Biochemist: The target is a DUF3320 domain-containing protein from Mycobacteriales, possibly just one domain of it, and the binder is an antibody Fv, with each chain numbered sequentially.
Target: MLGDRTDLDRTNSASVRRIITDAVRETVETEGPIALDRLARVVANRFGYDRVSAARKAFVIDCVPTELVHSGPLGTFVWPHQIDRATWAGYRTTPDDMTRSLNEIAPEEIVNAMKAACSSAGLESEPLMRATMAIFNQRRLAGASRERLESCIAAGLADGRLIRIGSHIRPGA
Starting Fv: VH: QVQLQESGPGLVKPSETLSLTCAVSGYSISSGYNWGWIRQPPGKGLEWIGSIDAILKTYYNPSLKSRVTISVDTSKNQFSLKLSSVTAADTAVYYCAGIDPYSFYIANWGQGTLVTVSS VL: QSVLTQPPSVSAAPGQKVTISCSGSSSNIGGYSVSWYQQLPGTAPKLLIYDNNRRASGIPDRFSGSKSGTSATLGITGLQTGDEADYYCGTNEKGYHIVFGGGTKLEIK

Predicted structure:
């Protein structure tokens, strides 16, 4: 499809890049922390594409300010510049129009939800993972979803958002 | 501030098991960092050996995987390395490490201990 | 064998600036954050830079880091004789594995 919407397929235009970068910054401010691939889709959709090709995603990604991007073993996410990843305590449960897979949710957000899901008495790992799945409207605790939630438990224990007492995991201070 | 101190024999015979312990102070080992081991042969570069996370899942360098065991002793606030079937190629300074749980960079390094593999 | 490529050495005079490159691939630097470590002679390494461009606590702002594509760069300005050291880049591979560059010896002449 050609026209104004095909400007995503044209690189090196300074005005097009500025427009995309502004849209990226606005989207990150309202929906961040956001998975990089998801951000690319959301921004491309604002320019009227029904589908987002790999080339269009790559162009949008190239326009993302690199200082906002965090890439690690638990995924690549784009953060609002005013948010400190280490101290941000939020998580989002908005249904239907904000549906995200677990891989599209920042590990810090998952850990924050886990902190909220366990009580002062705590939960064992399996019930905690199921409660977290429920918070994010995920259906099946198996394979990749289990691995991601286990990795988030490990990260939360290591950074002190979660604490282990016996077989139970509780909120950290 | 976390502090890390390696201990163990400085001399190990070929084919035997290299065994090191890292004492952790300033943090509880069960809720501080992920923990790991890095080595450096004399005059050469750094090589990651492996790591252990807060749920005791281990990650090992593929080139060493069959010979490496990393474990935690929470009662002593220590973690350990065993490297089996050593050869002269395993002579190195061994560092224990505190590893960031999200980005997996080495946040804290021990002082290092030289282990020589020699008959 | 180092997974990441660094020049074996660089040299500069006191007060000058130097850059140290670290070259990798889409499977490491291209997908993960870069860290930098300083190893003074006879000592353990210490963290200088994490998350591509963030300074560790206590590291002066004359140390800087950047990443572009599959390459990273450590910059040091206002060089001092105490900066003479080996410098290593590090990142991840296959998620949780840690890989290093071969190291760069900085000589202050």
């Amino acid at each position: 499809m050609l026209g104004d919407r095909t400007d995503l397929d044209r690189t090196n235009s300074a005005s097009v890049r500025r427009i995309i970068t502004d849209a990226v910054r606005e989207t990150v401010e309202t929906e961040g922390p956001i998975a990089l691939d998801r951000l690319a889709r959301v921004v491309a959709n604002r320019f009227g594409y029904d589908r987002v090709s790999a080339a269009r995603k790559a162009f949008v990604i190239d326009c993302v300010p690199t200082e906002l991007v965090h890439s690690g073993p638990l995924g690549t996410f784009v953060w609002p510049h005013q948010i400190d990843r280490a101290t941000w305590a939020g998580y989002r449960t908005t249904p239907d129009d904000m549906t995200r897979s677990l891989n599209e949710i920042a590990p810090e957000e998952i850990v924050n939800a886990m902190k909220a899901a366990c009580s002062s008495a705590g939960l064992e790992s399996e019930p905690l993972m199921r409660a977290t799945m429920a918070i994010f409207n995920q259906r099946r605790l198996a394979g990749a979803s289990r691995e991601r939630l286990e990795s988030c438990i490990a990260a939360g224990l290591a950074d002190g958002r979660l604490i282990r007492i016996g077989s139970h995991i509780r909120p950290g201070a | 501030q976390v502090q890390l101190q390696e201990s163990g024999p400085g001399l190990v015979k070929p084919s035997e098991t290299l065994s090191l312990t890292c004492a952790v102070s300033g943090y509880s080992i069960s809720s501080g960092y992920n923990w790991g081991w890095i080595r450096q042969p004399p005059g050469k570069g750094l090589e990651w050996i492996g790591s252990i996370d807060a749920i005791l899942k281990t990650y090992y360098n593929p080139s060493l995987k069959s010979r490496v065991t990393i474990s935690v002793d929470t009662s002593k606030n220590q973690f350990s390395l065993k490297l089996s079937s050593v050869t002269a190629a395993d002579t190195a300074v061994y560092y224990c490490a505190g590893i960031d749980p999200y980005s997996f960079y080495i946040a804290n390094w021990g002082q290092g201990t030289l282990v020589t593999v020699s008959s | 064998q180092s997974v990441l490529t660094q020049p074996p050495s660089v040299s500069a005079a006191p007060g000058q600036k130097v850059t140290i490159s670290c070259s990798g691939s889409s499977s490491n630097i291209g997908g993960y954050s870069v860290s930098w470590y300083q190893q003074l002679p006879g000592t353990a390494p210490k963290l200088l830079i994490y998350d591509n461009n963030r300074r560790a606590s206590g590291i002066p702002d004359r140390f800087s880091g950047s990443k572009s594509g599959t390459s990273a760069t450590l910059g040091i300005t206002g060089l001092q004789t105490g900066d003479e050291a080996d410098y290593y880049c590090g990142t991840n591979e296959k998620g949780y594995h840690i890989v290093f560059g071969g190291g760069t010896k900085l000589e202050i002449k």
Both the structures and the binding outcomes we'll discuss are computed, the outcomes from scores on predicted interfaces, and nothing here has been measured. The first candidate is L:H97E in CDR-L3. L:His97 has no steady contact with the target. I'm tempted to drop this substitution from the panel. Would that mean missing a better binder?

Structural biologist: No, it is predicted to bind about the same, so the template stays as it is. L:Glu97 has no steady target contact either. Going from histidine to an acid probably matters little where the side chain meets nothing.

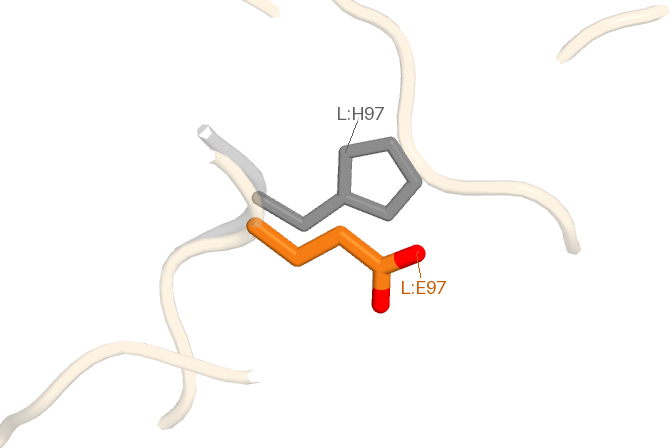
Close-up of L:H97E, with the old side chain in gray and the new one in orange; target residues would be blue, but none is close enough to be drawn. Only one of the repeated predictions is pictured each time, with dashes for its possible hydrogen bonds; some don't hold up in repeat predictions, and the text doesn't count them.

Biochemist: Next is H:Y102H in CDR-H3. H:Tyr102 packs against target Pro107, Glu108 and Ala155, and both packs against and hydrogen-bonds to target Asp159. Would you keep this variant or drop it?

Structural biologist: Drop it; predicted binding suffers badly. The model doesn't settle on a reliable placement for the variant, so I can't read new contacts for H:His102. Histidine is smaller than tyrosine, so it may not cover the same stretch of surface.

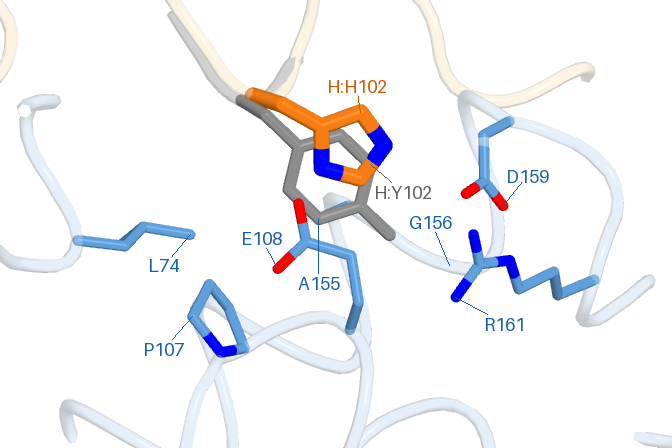
Close-up of H:Y102H laid onto the template's pose, with target Pro107, Glu108, Ala155 and Asp159 among the residues drawn.

Biochemist: In CDR-H2, H:Asp53 packs against target Ala154. The candidate is H:D53E, which keeps the charge and lengthens the side chain. Does it still hold onto the target as well as before?

Structural biologist: No, it is predicted to hold on far less well. Again the variant's pose is too uncertain to read contacts from. Since the charge is unchanged, the extra length is the likelier problem, perhaps because there is little spare room beside Ala154.

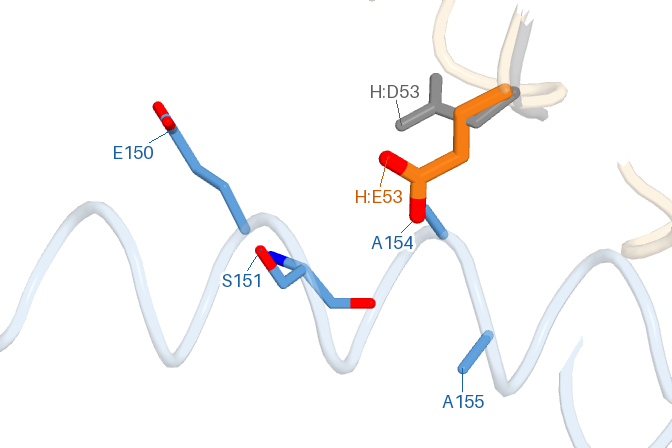
Close-up of H:D53E laid onto the template's pose, with target Glu150, Ser151, Ala154 and Ala155.

Biochemist: Now the light chain, with L:D51I in CDR-L2. L:Asp51 forms a salt bridge with target Arg85. Would this substitution likely compromise the binder's hold on the target?

Structural biologist: Yes, and the predicted loss is large. No trustworthy pose comes out for L:Ile51. The simplest inference is that isoleucine has no charge with which to answer Arg85.

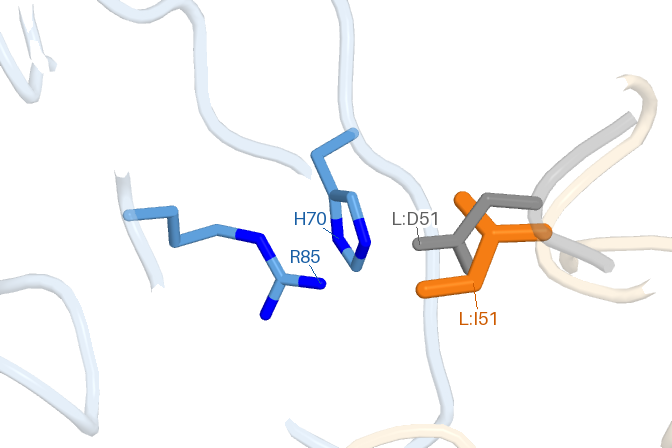
Close-up of L:D51I, with target His70 and Arg85.

Biochemist: L:Ser33 in CDR-L1 pairs with target Ser71 backbone to backbone, and its side chain also hydrogen-bonds to the Ser71 backbone. Take L:S33R. Does it retain, exceed or fall short of the template's binding?

Structural biologist: It falls far short in the prediction, and the template is unchanged. The modelled placement isn't dependable enough to say what L:Arg33 touches. Arginine is much bulkier than serine and brings a positive charge to a neighborhood that already contains target Arg85, so size, charge or both could be at fault.

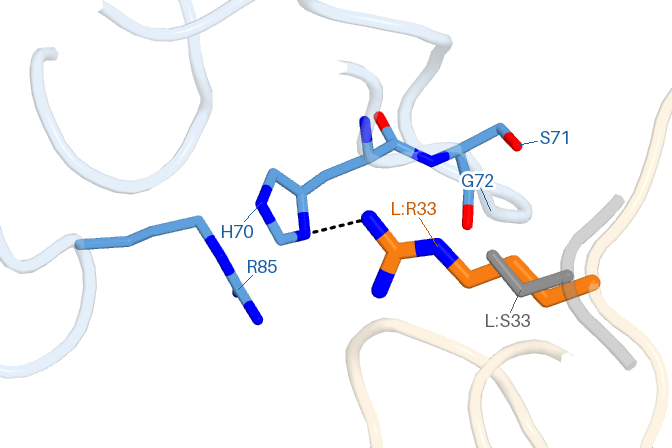
Close-up of L:S33R, with target His70, Ser71, Gly72 and Arg85.

Biochemist: Back to CDR-H2, where H:Ile55 packs against target Glu150 and Ala154. The candidate is H:I55E. If I drop it from the panel, do I miss a better binder?

Structural biologist: No, drop it; binding is predicted to decline sharply. The pose is unreliable here too, so the new contacts stay unknown. An acid placed near target Glu150 would probably be repelled, and it would also give up a greasy side chain that suits Ala154.

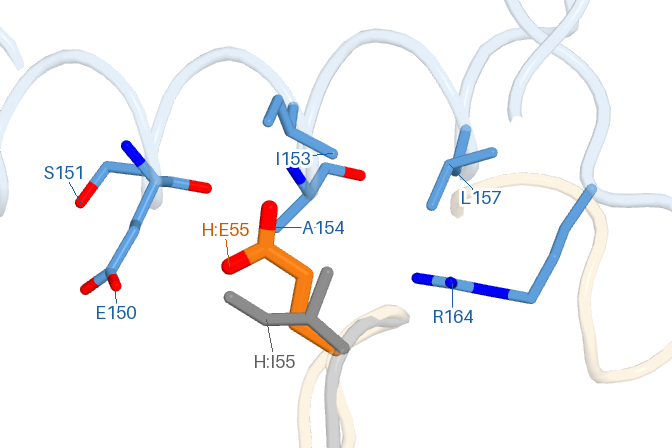
Close-up of H:I55E laid onto the template's pose, with target Glu150, Ala154 and Leu157 among the residues drawn.

Biochemist: H:Phe104 in CDR-H3 packs against target Pro73. The substitution is H:F104L, trading an aromatic ring for a smaller greasy side chain. Keep the variant or drop it?

Structural biologist: Keep it; predicted binding improves, and H:F104L becomes part of the template. H:Leu104 still packs against Pro73. Elsewhere, L:Tyr96 loses its packing on target Leu74 and its hydrogen bond to target Ser151, so the listed contacts don't explain the gain. They show only that Pro73 can be covered without an aromatic ring at this position.

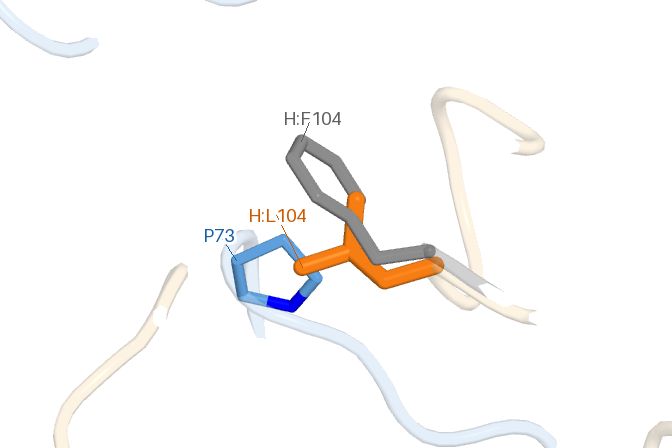
Close-up of H:F104L, with target Pro73.

Biochemist: Here is position 33 of the light chain again, now as L:S33D. In the current template, the L:Ser33 side chain hydrogen-bonds to the backbone of target Ser71. Does the variant hold on as well as before?

Structural biologist: Yes, and better, according to the prediction, so L:S33D joins the template. L:Asp33 keeps the side-chain bond to the Ser71 backbone, adds a backbone-to-backbone bond with Ser71, packs against target His70 and Ser71, and hydrogen-bonds to His70. H:Ala54 also gains packing on target Ala158. A compact acid probably suits this polar patch near Arg85, where the bulky, positive arginine fared so poorly.

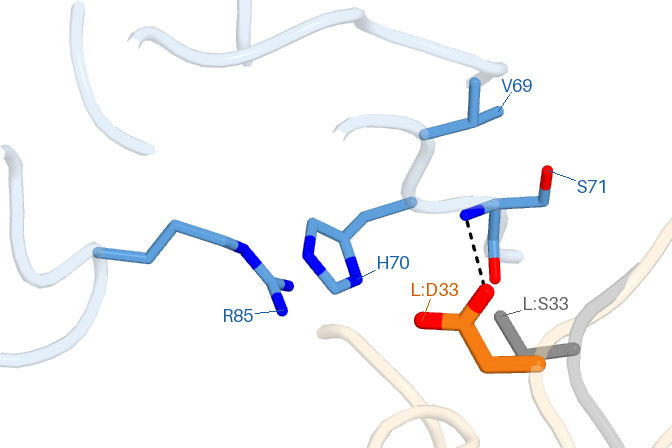
Close-up of L:S33D, with target Val69, His70, Ser71 and Arg85.

Biochemist: In CDR-H1, H:Gly32 only grazes target Leu157 and Ala158. Would H:G32T likely compromise the hold on the target?

Structural biologist: Unlikely; the hold is predicted to tighten, and H:G32T is carried forward. Yet H:Thr32 only grazes the same two residues, and L:Asp33 loses its hydrogen bond to His70. The contacts don't account for the improvement. They do suggest that the His70 bond isn't essential.

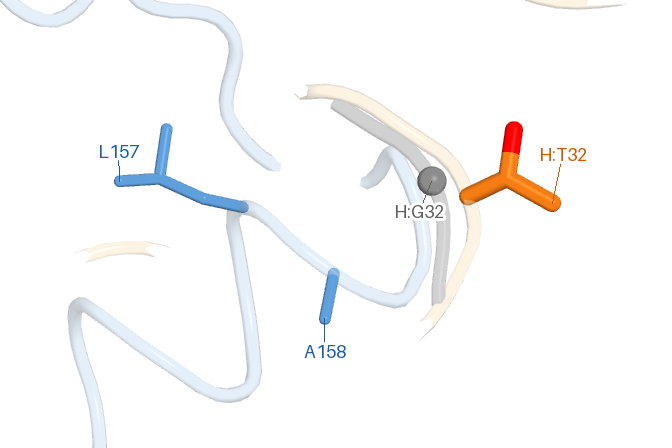
Close-up of H:G32T, with target Leu157 and Ala158.

Biochemist: H:Pro101 in CDR-H3 packs against target Ala155 and Ala158. With H:P101Q, does the candidate retain, exceed or fall short of the template's binding?

Structural biologist: It falls far short, as predicted, so proline stays. Oddly, the contact list grows: H:Gln101 packs against Ala155, Ala158 and also Asp159, and H:Thr32 gains a backbone-to-backbone hydrogen bond with Ala158. More contacts don't mean a better score here. One possible cost is putting a polar side chain against two alanines.

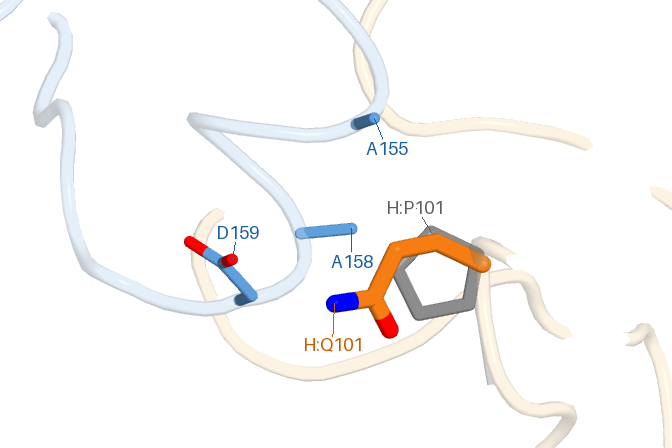
Close-up of H:P101Q, with target Ala155, Ala158 and Asp159.

Biochemist: Next is L:Y96I in CDR-L3. In this template L:Tyr96 packs against target Pro73. I'm tempted to leave the substitution out. Would I be missing a better binder?

Structural biologist: No, leave it out; binding is predicted to weaken. L:Ile96 makes no steady contact with the target, so the packing on Pro73 is gone. Isoleucine is greasy but smaller than tyrosine, and probably doesn't fill the same space.

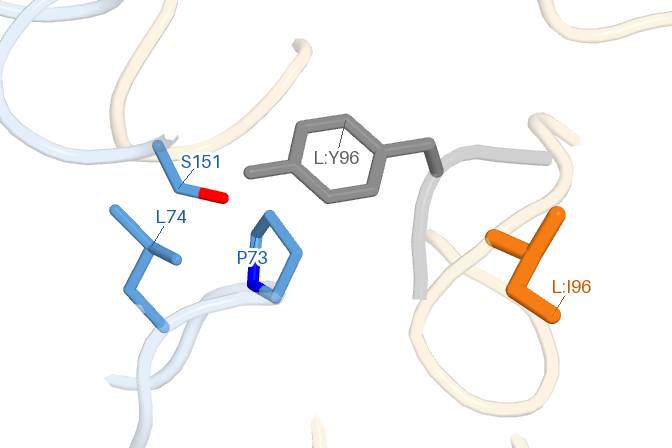
Close-up of L:Y96I, with target Pro73, Leu74 and Ser151.

Biochemist: In CDR-H1, H:Tyr33 forms a backbone-to-backbone hydrogen bond with target Ala158. The candidate is H:Y33T. Would you keep it or drop it?

Structural biologist: Drop it; predicted binding suffers. H:Thr33 packs against Ala158, but the backbone bond is no longer there. L:Asp33 regains its hydrogen bond to His70, which evidently doesn't make up the difference. Losing the backbone pairing is a plausible cause, as is the loss of tyrosine's bulk.

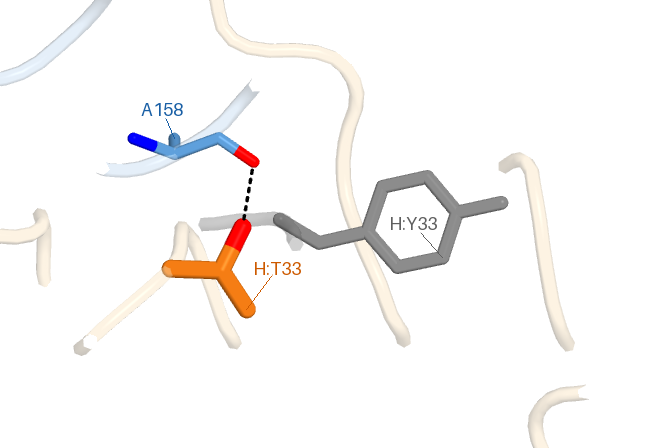
Close-up of H:Y33T, with target Ala158.

Biochemist: L:Tyr32 in CDR-L1 packs against target Gly72. With L:Y32R, does the binder still hold onto the target as well as before?

Structural biologist: No, it is predicted to hold on far less well. The model places the binder differently on the target, and L:Arg32 ends up near target Arg18, like charge beside like charge. That repulsion probably doesn't help, though with the whole pose changed, it can't be blamed alone.

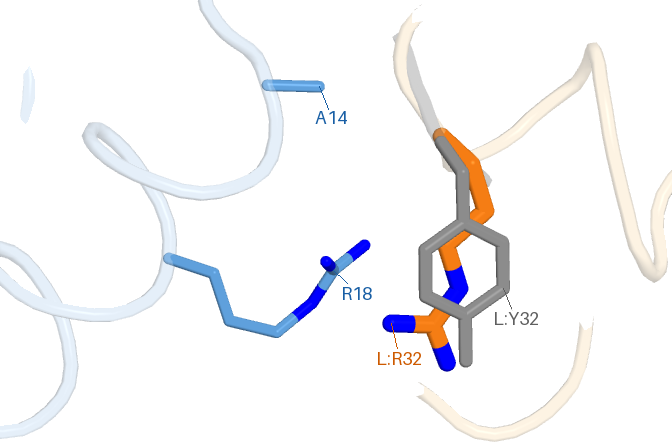
Close-up of L:Y32R, with the old binder laid onto the new pose and target Ala14 and Arg18 drawn.

Biochemist: Back to L:Tyr96, which packs against target Pro73. This time the substitution is L:Y96H, which keeps an aromatic ring. Would it likely compromise the hold?

Structural biologist: Yes, and by a wide margin in the prediction, more than isoleucine did. Yet L:His96 still packs against Pro73, H:Thr32 gains a backbone-to-backbone bond with Ala158, and L:Asp33 bonds to His70. The contacts don't explain the drop. What histidine and isoleucine share is being smaller than tyrosine, so size may matter here.

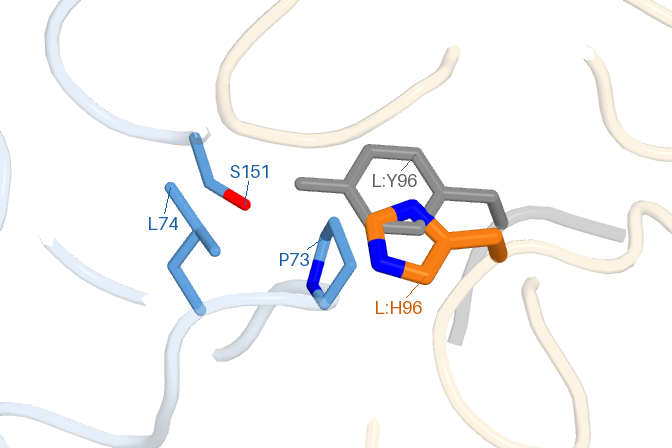
Close-up of L:Y96H, with target Pro73, Leu74 and Ser151.

Biochemist: H:Ser103 in CDR-H3 only brushes target Arg85. Take H:S103R. Does it retain, exceed or fall short of the template's binding?

Structural biologist: It roughly retains it, by prediction, so the template doesn't change. The contacts shift a good deal, though. H:Arg103 packs against target His70 and Arg85 and forms a salt bridge with target Glu108, while H:Asp100 gains one with Arg85 and L:Asp33 bonds to His70. Against that, H:Arg103 puts a positive charge close to Arg85, and this may offset the gains.

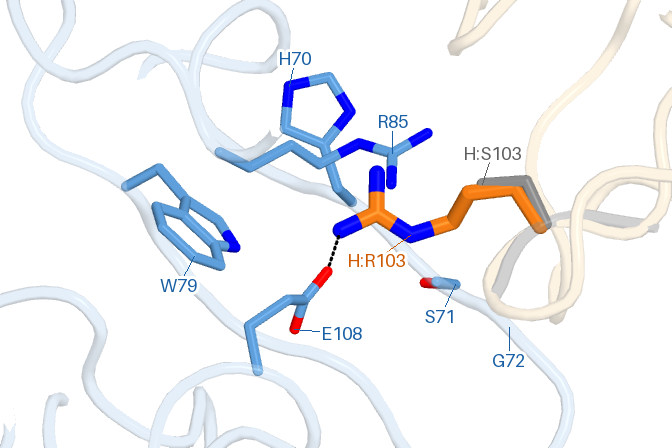
Close-up of H:S103R, with target His70, Arg85 and Glu108 among the residues drawn.

Biochemist: In CDR-L3, L:Asn92 now just skims target Pro73. The candidate is L:N92S. If I drop it, do I lose a better binder?

Structural biologist: No, it is predicted to bind about the same, and asparagine stays. L:Ser92 has no steady contact with the target. So little was touching before that shortening the side chain probably costs nothing noticeable.

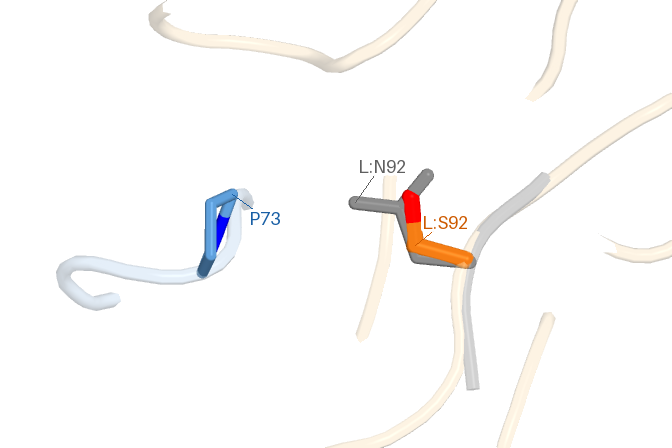
Close-up of L:N92S, with target Pro73.

Biochemist: So which design comes out best overall, and what does this target want from a binder?

Structural biologist: The best is the starting Fv with H:F104L, L:S33D and H:G32T, predicted to bind far better than the start, with a confidently modelled interface.
Final Fv: VH: QVQLQESGPGLVKPSETLSLTCAVSGYSISSTYNWGWIRQPPGKGLEWIGSIDAILKTYYNPSLKSRVTISVDTSKNQFSLKLSSVTAADTAVYYCAGIDPYSLYIANWGQGTLVTVSS VL: QSVLTQPPSVSAAPGQKVTISCSGSSSNIGGYDVSWYQQLPGTAPKLLIYDNNRRASGIPDRFSGSKSGTSATLGITGLQTGDEADYYCGTNEKGYHIVFGGGTKLEIK

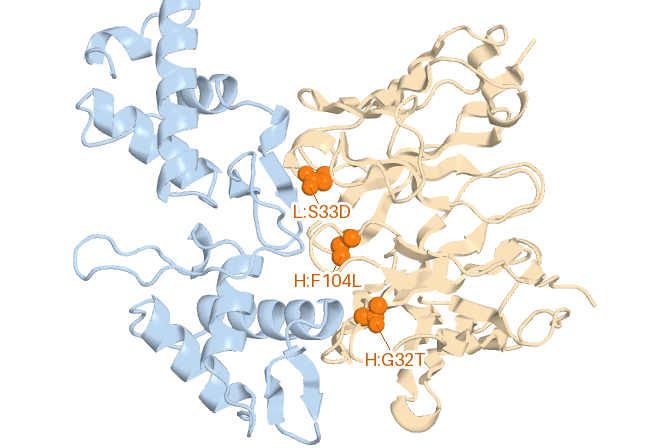
The whole final complex, with the target in pale blue, the binder in pale orange, and the side chains that differ from the start as orange spheres.

Biochemist: Take the heavy chain first. Which positions carry the interface?

Structural biologist: Against the target's alanine-rich helical surface, the predictions favor small or greasy side chains: H:Ala54, H:Ile55 and H:Pro101. Acid at 55 and glutamine at 101 both do badly. H:Asp53 also sits there, and even glutamate is disfavored. H:Tyr102 should stay a tyrosine, reaching Pro107, Glu108, Ala155 and Asp159, since histidine fails. At 104, leucine is favored over phenylalanine against Pro73. In CDR-H1, tyrosine is favored over threonine at 33, and threonine over glycine at 32, for reasons the contacts leave open.

Biochemist: And the light chain?

Structural biologist: There the predictions favor acids near Arg85: L:Asp51 for its salt bridge, and L:Asp33 for its bonds to Ser71. Arginine at 33 and isoleucine at 51 are both strongly disfavored. Tyrosine is favored at 32, beside Gly72, over arginine, and at 96, against Pro73, over isoleucine or histidine. L:92, L:97 and H:103 look tolerant of the single change tried at each, so they are the freer places to adjust other properties.

Biochemist: What would you avoid in general?

Structural biologist: Avoid placing a charge near its like, as with an acid by Glu150 or an arginine near Arg85, unless something compensates, as may happen with H:S103R. Avoid trimming the tyrosines. And don't judge by contact count: H:P101Q gains contacts and is predicted far worse, while H:F104L loses some and is predicted better.